Researcher: How can a small protein satisfy a site that mixes charged side chains, exposed backbone and greasy patches? The target is an ADP ribosyltransferase domain-containing protein from Burkholderiales, and the binder is a 63-residue minibinder.

Target sequence: MTPMTLPLVDIYPLVYEPFDRFAAVRDSTEMLPLLPAVEVGFVIHDPLNHAHRAVNLHNNLLPSLIEAKLSALRSFKAARAEMPRLQDIPAIYEYRNSYPHYDAARVDTEMATYGRPLHPGQVLFHGGEYPRDSTGRPLTGFTRSEVFSTSLCAQVAATHSSYHTPKDVWVVRIASGSTTQAIVFGYKGQTLGHEKEVLLAKNVQFTLRGIHSDGEYTLYEVDAL

Starting binder: MDAERERRYERHRRRAARALAAFLALGPSRKERKFFLDMIRNYLELAYAVYKFGEPSPRFYDR

A model of the two together, with the target as the first chain:
Amino acid sequence: MTPMTLPLVDIYPLVYEPFDRFAAVRDSTEMLPLLPAVEVGFVIHDPLNHAHRAVNLHNNLLPSLIEAKLSALRSFKAARAEMPRLQDIPAIYEYRNSYPHYDAARVDTEMATYGRPLHPGQVLFHGGEYPRDSTGRPLTGFTRSEVFSTSLCAQVAATHSSYHTPKDVWVVRIASGSTTQAIVFGYKGQTLGHEKEVLLAKNVQFTLRGIHSDGEYTLYEVDAL
Amino acid sequence: MDAERERRYERHRRRAARALAAFLALGPSRKERKFFLDMIRNYLELAYAVYKFGEPSPRFYDR
């Protein structure tokens, strides 16, 4: 068990204000209607609103917005400073870059050696099918036996889930008393940095707190212990 | 690569290319430049993941 809990990486509020130059591009049919030039300004105050916004955006606005926030966030810099170098975690490196070819036992050992507990209240997102019982009802409690990949960005989760049926997004809150070890990755200078990944060690216990519908997506609020 | 995977890869790649074209054409300020370049990189990394693994975040596996 590590003695030091990571600082809370609190990305809220997320504030988007359109650039004036994007307004000019919006009026030009030649200049890429795919840019966020058509988005009005908005503020995201909390994780559930983050997830709702993410499943309704059709461009890659939120990852860039979150990177801008993280680049200036002292708590994120402090969390990153506690992380091992990639050369010190070769099994986790293989897990990230050679999936599904990896050594799970070695990944678990590296998580136990180098992982740090997350701050209570830390919010994370996951894209993937939420577990259900044999009758199709969402489980209210379960333990994840393997490592659990998450993101600081709800749109990373939503984009992944858009490839699948059902389209589930998890809104994860770290509960008080959690001892789960985590590794917080950087978002640039490495392959797959778009994920804004936070990797959780095996045996996280999840408790369902809420279910919300938004279009084809279902948002699952869970506590992680 | 199946047709759906190729279509999704191409969508992300084209979005990166259009963001780059806008970047070059508009000459954004230093602040705007960082935002554009971050967008382009995120689209390219997304395209790379889909090309290599068939999905945006291959380790988001659930079963």
């Amino acid at each position: 068990m590590t003695p030091m809990t990571l600082p809370l990486v609190d990305i809220y509020p997320l504030v988007y204000e359109p650039f004036d130059r994007f307004a000019a591009v919006r009026d030009s049919t030649e200049m890429l209607p795919l840019l966020p030039a058509v988005e009005v300004g908005f503020v995201i105050h909390d994780p559930l609103n983050h997830a709702h916004r993410a499943v309704n955006l059709h461009n890659n606005l939120l990852p860039s917005l979150i990177e801008a926030k993280l680049s200036a966030l002292r708590s994120f810099k402090a969390a990153r400073a506690e992380m091992p170098r990639l050369q010190d975690i070769p099994a986790i490196y293989e897990y990230r870059n050679s999936y599904p070819h990896y050594d799970a036992a070695r990944v678990d050992t590296e998580m136990a050696t180098y992982g740090r507990p997350l701050h209570p209240g830390q919010v994370l997102f996951h894209g993937g099918e939420y577990p259900r019982d044999s009758t199709g009802r969402p489980l209210t409690g379960f333990t994840r036996s393997e490592v659990f990949s998450t993101s600081l960005c709800a749109q990373v989760a939503a984009t992944h889930s858009s490839y699948h049926t059902p389209k589930d997004v998890w809104v994860v809150r770290i509960a008080s008393g959690s001892t789960t070890q985590a590794i917080v990755f950087g978002y640039k200078g490495q392959t797959l940095g778009h994920e804004k990944e936070v990797l959780l060690a095996k045996n996280v216990q999840f408790t369902l707190r809420g279910i919300h519908s938004d279009g084809e997506y279902t948002l699952y609020e869970v506590d992680a212990l | 690569m199946d047709a759906e995977r190729e279509r999704r890869y191409e969508r992300h790649r084209r979005r990166a290319a259009r963001a780059l074209a806008a970047f070059l054409a508009l000459g954004p300020s230093r602040k705007e430049r960082k935002f554009f370049l971050d967008m382009i990189r995120n689209y390219l990394e997304l395209a790379y993941a889909v090309y290599k693994f068939g999905e945006p975040s291959p380790r988001f596996y659930d079963r």

Modeller: It has to cover nonpolar surface while finding partners for the polar groups it takes away from water. This binder meets the site with two helices and a C-terminal tail. All structures and effects on binding here are computed, not measured.

Researcher: What happens to the starting binder with R8Y and F53I together?

Modeller: Binder Arg8, in the first helix, rests against target Tyr163, and Phe53, in the second, against target Asn97 and Leu192. The mutant is expected to be a much weaker binder. It has no reliable placement on the target, so contacts cannot explain the loss, and neither mutation can be blamed alone.

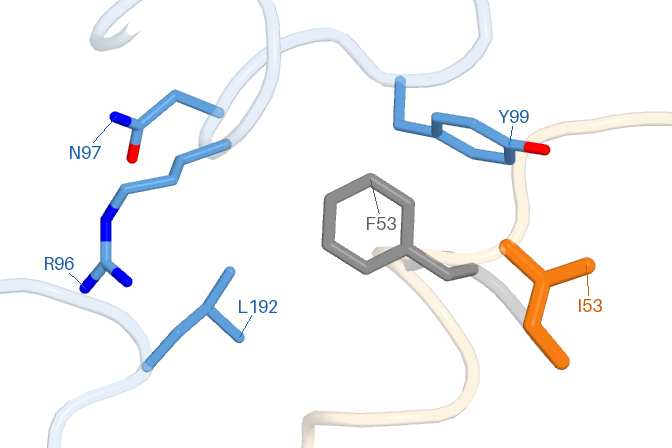
F53I is overlaid on the earlier pose near target Asn97 and Leu192, with the old side chain gray, the new one orange and target residues blue. Throughout, dashed lines are the polar contacts of just the one model drawn; the description keeps to bonds found in a majority of the models.

Researcher: What about S57P in the tail?

Modeller: Binder Ser57 lies against target His160 and hydrogen-bonds to it through its backbone. The predicted effect is strongly negative, leaving the bound arrangement uncertain. Proline restricts the backbone and lacks an amide hydrogen, either of which might disturb the tail.

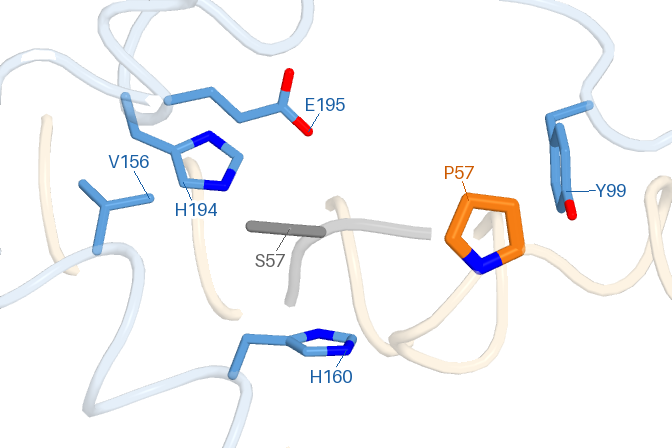
S57P is overlaid on the earlier pose near target His160 and Glu195.

Researcher: How does E55N fare?

Modeller: Binder Glu55, early in the tail, touches target His160 and hydrogen-bonds to His164. The mutation is expected to hurt badly. Asparagine lies against target Tyr163 instead, and despite new contacts farther along the tail, binder Pro56 loses its backbone bond to target His194. The shorter, neutral side chain may let the tail shift.

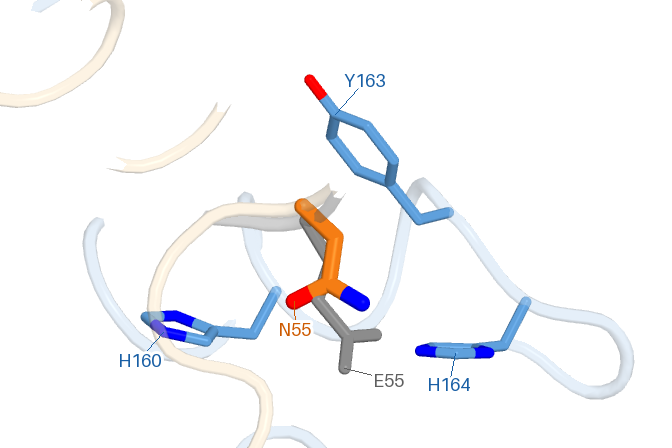
E55N is shown with target His160, Tyr163 and His164.

Researcher: And N42S, in the second helix?

Modeller: Binder Asn42 hydrogen-bonds to target Glu67 and Lys196. Serine is computed to be highly unfavorable. It bonds to target Asn60 instead, while binder Met39 and Pro56 lose backbone bonds. An amide can donate to a carboxylate while accepting from lysine, and serine is probably too short to bridge them.

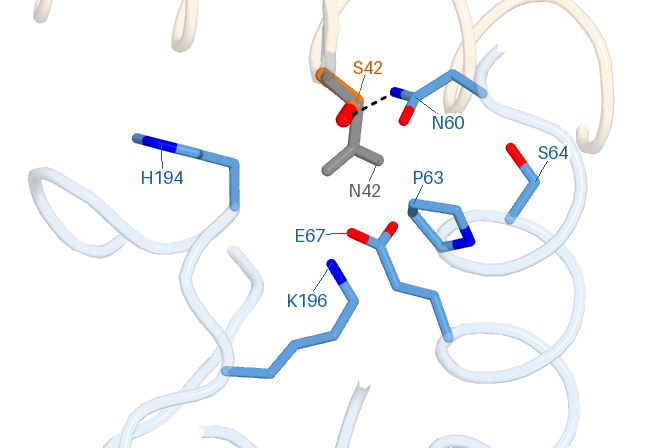
N42S is shown with target Asn60, Glu67 and Lys196.

Researcher: What does S57V do?

Modeller: It replaces the same binder serine that bonds to target His160. This mutant is expected to be a far weaker binder, and no dependable pose emerges. Valine keeps the amide hydrogen, so a better inference covering both valine and proline is that this position needs a small residue with serine's backbone freedom.

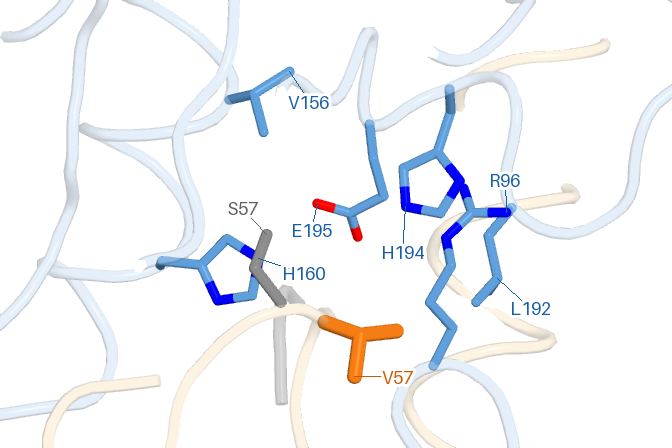
S57V is shown with target Val156, His160 and Glu195.

Researcher: Suppose E45Q comes with R59Y?

Modeller: Binder Glu45, in the second helix, bonds to the backbone of target His194. In the tail, Arg59 forms salt bridges with target Glu195 and Glu197 and lies along Tyr95, Arg96 and Tyr99. The pair is expected to hurt greatly, and the binder's placement becomes unclear. Losing the salt bridges is a plausible cause, though the mutations are not separated.

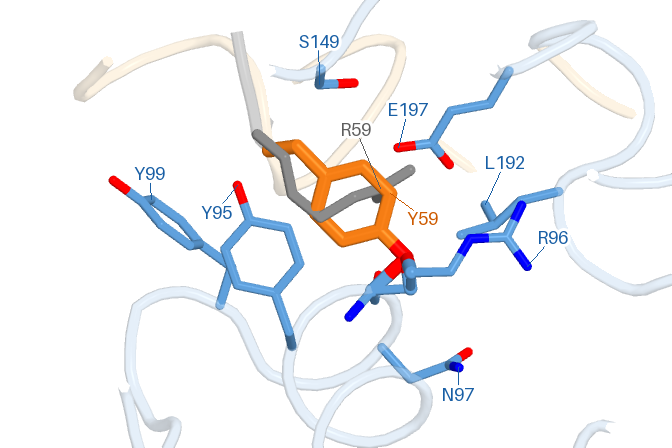
R59Y is shown with target Tyr95, Arg96, Tyr99 and Glu197.

Researcher: What about P58F with D62R?

Modeller: In the binder's tail, Pro58 touches target Tyr99, while Asp62 pairs with target Arg144 and bonds to His126 and the Glu129 backbone. The predicted effect is sharply negative, with no trustworthy pose to inspect. Charge repulsion or a bulkier, less constrained tail could be responsible.

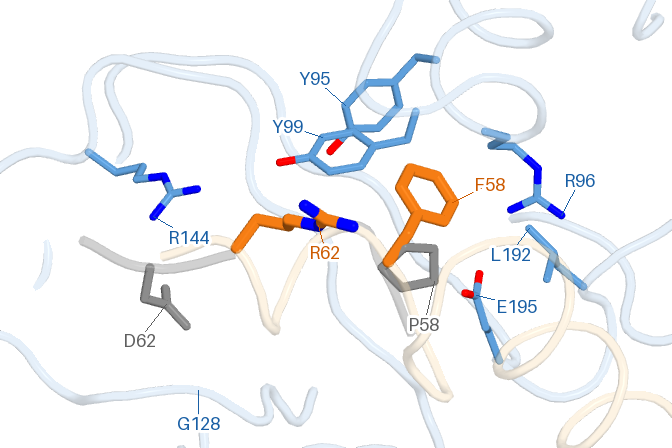
P58F and D62R are overlaid on the earlier pose near target Tyr99 and Arg144.

Researcher: And A22L with Y61Q?

Modeller: Binder Ala22, in the first helix, only grazes target Met31 and Leu35. Tail residue Tyr61 lies against target Tyr99 and Arg144 and hydrogen-bonds to Tyr102 and Glu146. The pair is computed to be favorable and replaces the starting design as the running best. Leu22 nestles against target Val25, Met31 and Leu35, whereas Gln61 makes little contact. Better nonpolar filling by leucine may explain the gain, but neither mutation is isolated.

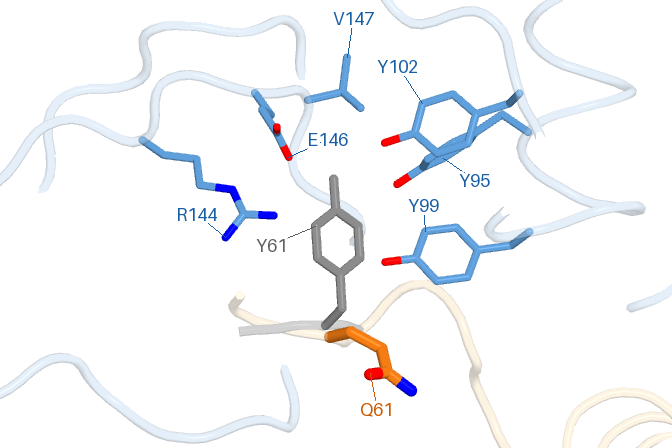
Y61Q is shown with target Tyr99, Tyr102, Arg144 and Glu146.

Researcher: On that background, what does E45F do?

Modeller: Binder Glu45 here hydrogen-bonds to the backbone of target Gly193 and His194. The mutant is expected to be a weaker binder. The ring touches target Thr191 and His194 but cannot make those bonds, and binder Arg41 loses its bond to target Tyr187. This exposed backbone seems to prefer a polar partner.

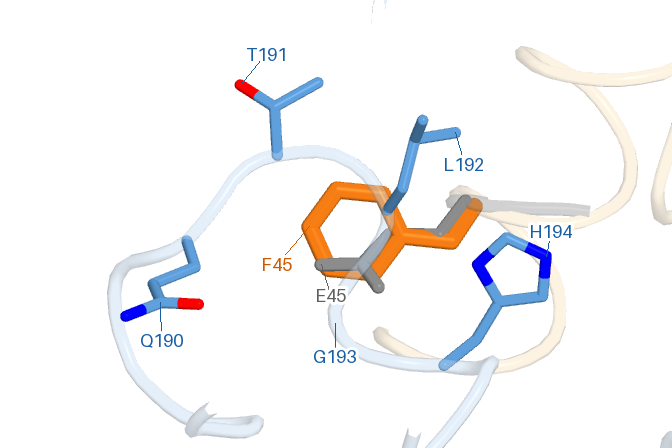
E45F is shown with target Thr191, Gly193 and His194.

Researcher: What about D62A?

Modeller: Binder Asp62 still pairs with target Arg144 and bonds to His126 and the Glu129 backbone. The predicted effect is roughly neutral, so the running best keeps aspartate. Alanine makes only a backbone bond to target Arg144. Perhaps the aspartate's interactions barely repay the cost of removing its water.

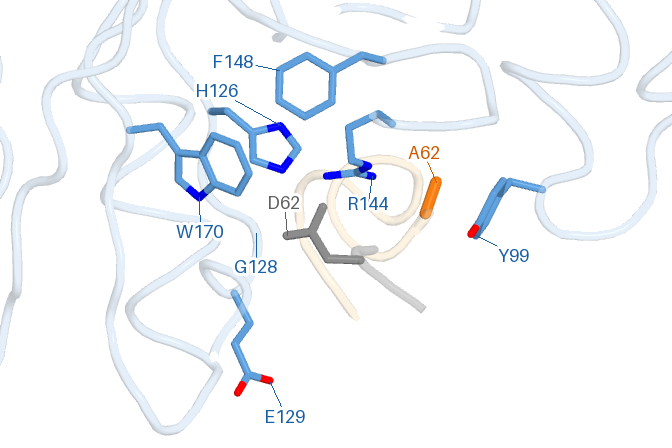
D62A is shown with target His126, Glu129 and Arg144.

Researcher: How do R8I and F35E fare together?

Modeller: Binder Arg8 touches target Tyr163, and Phe35, in the second helix, sits among target Tyr16, Phe19, Leu61, Ser64 and Leu65. The combination is computed to be very unfavorable and yields no settled pose. A carboxylate in that greasy patch is probably costly, although both mutants lacking Arg8 fare poorly, so its loss may contribute.

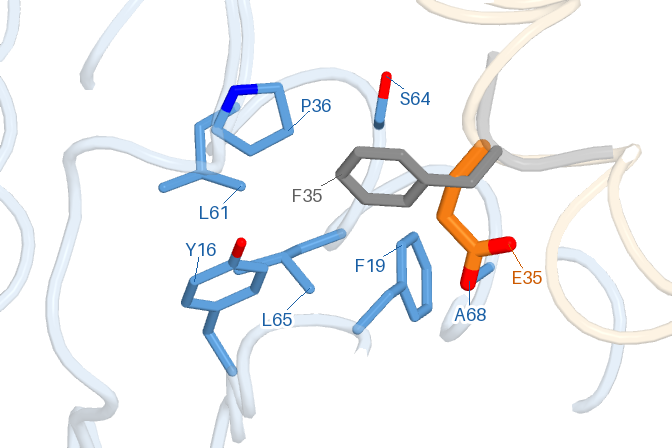
F35E is overlaid on the earlier pose near target Phe19, Leu61 and Leu65.

Researcher: What happens with F60L?

Modeller: The binder's tail tucks Phe60 among target His126, Gly127, Ser149, Thr150, Val156, Ala157 and His160. Leucine is expected to hurt severely. It gains backbone bonds to target His126, Gly127 and Gly128 but does not reach Val156 or Ala157. Filling this pocket with a broad ring apparently matters more than the added bonds.

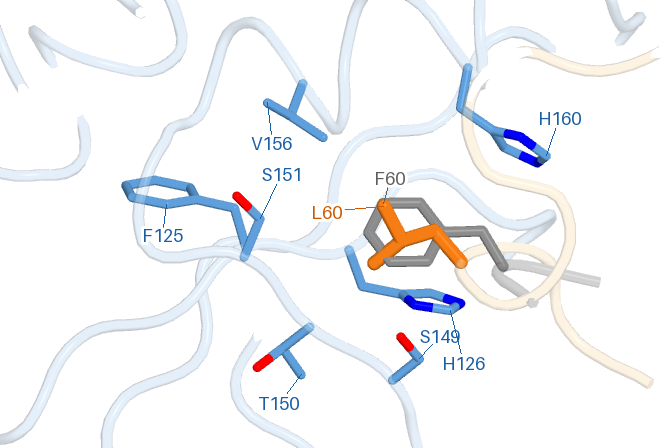
F60L is shown with target His126, Ser149, Val156 and His160.

Researcher: And R15M, in the first helix?

Modeller: Binder Arg15 hydrogen-bonds to the backbone of target His58. This mutant is expected to be a stronger binder and becomes the running best. Met15 settles against target Leu34, which binder Leu22 now also touches. A flexible nonpolar side chain probably suits that surface better than a charged one.

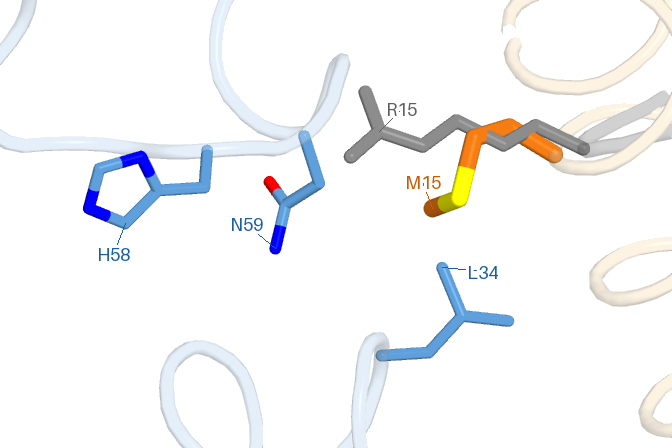
R15M is shown with target Leu34, His58 and Asn59.

Researcher: What about L26E with R63M?

Modeller: Binder Leu26, between the helices, touches target Arg21 and Phe22, with a backbone bond to Arg21. The binder's terminal Arg63 has no consistent partner. The predicted effect is positive, and both mutations join the running best. Glu26 scarcely reaches target Arg21, while Met63 lies against target Pro131, Phe142, Arg144 and Trp170. Covering that largely nonpolar patch is a likely benefit, though the credit cannot be divided.

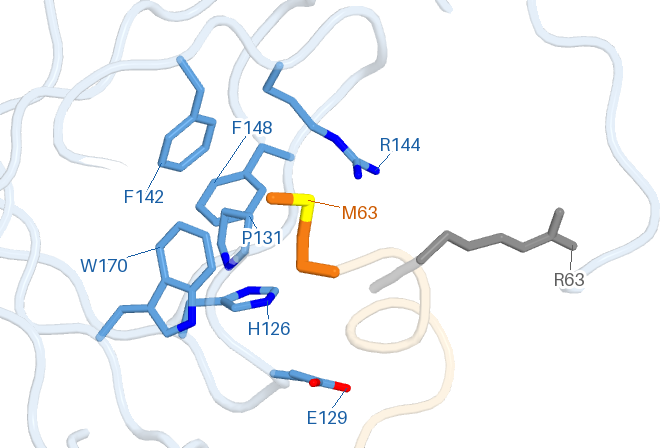
R63M is shown near target Pro131, Phe142, Arg144 and Trp170, with the old binder overlaid on the new pose.

Researcher: How about R41K with L46I?

Modeller: In the second helix, binder Arg41 pairs with target Glu67, bonds to the Tyr187 backbone and touches Lys188. Binder Leu46 contacts target Thr159 and His194. Together the mutations are computed to be unfavorable. Lys41 keeps only the salt bridge, and Ile46 only the His194 contact. Charge and hydrophobicity are preserved, so reach or shape probably matters at one or both positions.

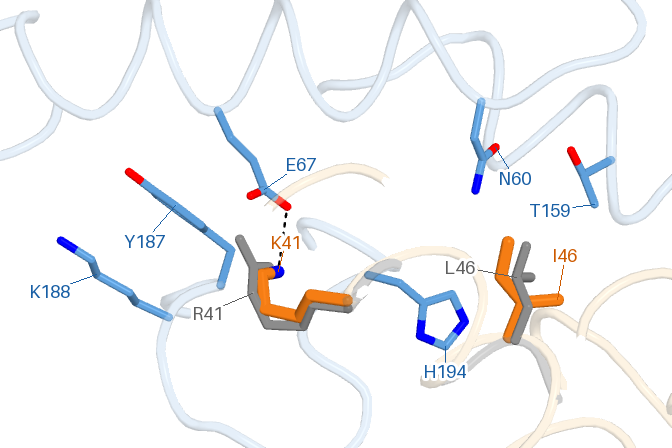
R41K and L46I are shown with target Glu67, Thr159, Tyr187 and His194.

Researcher: What does L22Y do?

Modeller: In the running best, binder Leu22 rests on target Leu34. The mutation is expected to make little difference, so leucine stays. Tyrosine touches the same residue, suggesting that its ring and hydroxyl find nothing extra to use.

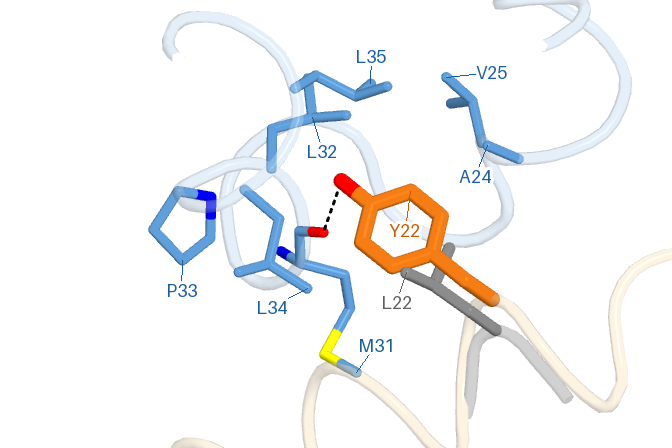
L22Y is shown with target Val25, Met31, Leu34 and Leu35.

Researcher: Which design is best overall?

Modeller: The one carrying R15M, A22L, L26E, Y61Q and R63M. It is expected to be a far stronger binder than the starting design, and its interface is predicted with confidence.

Final sequence: MDAERERRYERHRRMAARALALFLAEGPSRKERKFFLDMIRNYLELAYAVYKFGEPSPRFQDM

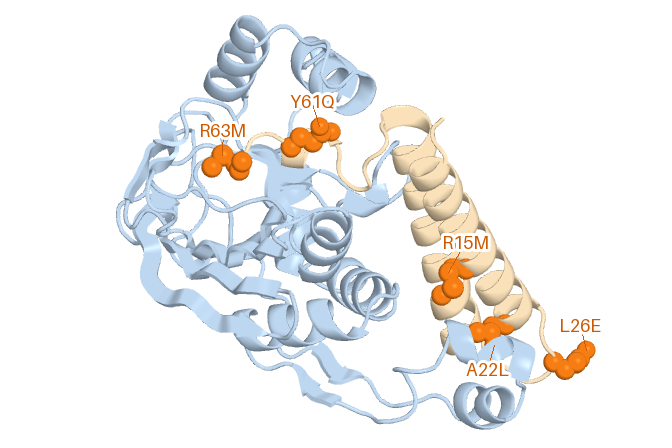
The whole final complex is shown with the target pale blue, the binder pale orange and side chains that differ from the start as orange spheres.

Researcher: So what does this target want from a binder?

Modeller: The predictions favor a closely fitted tail around target His160, with glutamate at binder position 55, a small serine at 57 and an aromatic ring at 60. On the second helix, they favor Asn42 bridging target Glu67 and Lys196, and Glu45 bonding to the target backbone. Binder Phe35, Arg41, Leu46, Phe53 and Arg59 also appear to carry the interface, perhaps with Arg8, though that evidence comes from paired mutations.

Around this core, the predicted gains accompany nonpolar side chains: binder Met15 and Leu22 by target Leu34, and binder Met63 by target Phe142 and Trp170, with only Met15 isolated as a gain. Binder position 22 tolerates tyrosine, and 62 tolerates alanine. The predictions argue against shortening the polar side chains at 42 and 55, placing proline or valine at 57, shrinking the residue at 60, or trading the hydrogen bonds at 45 for nonpolar bulk.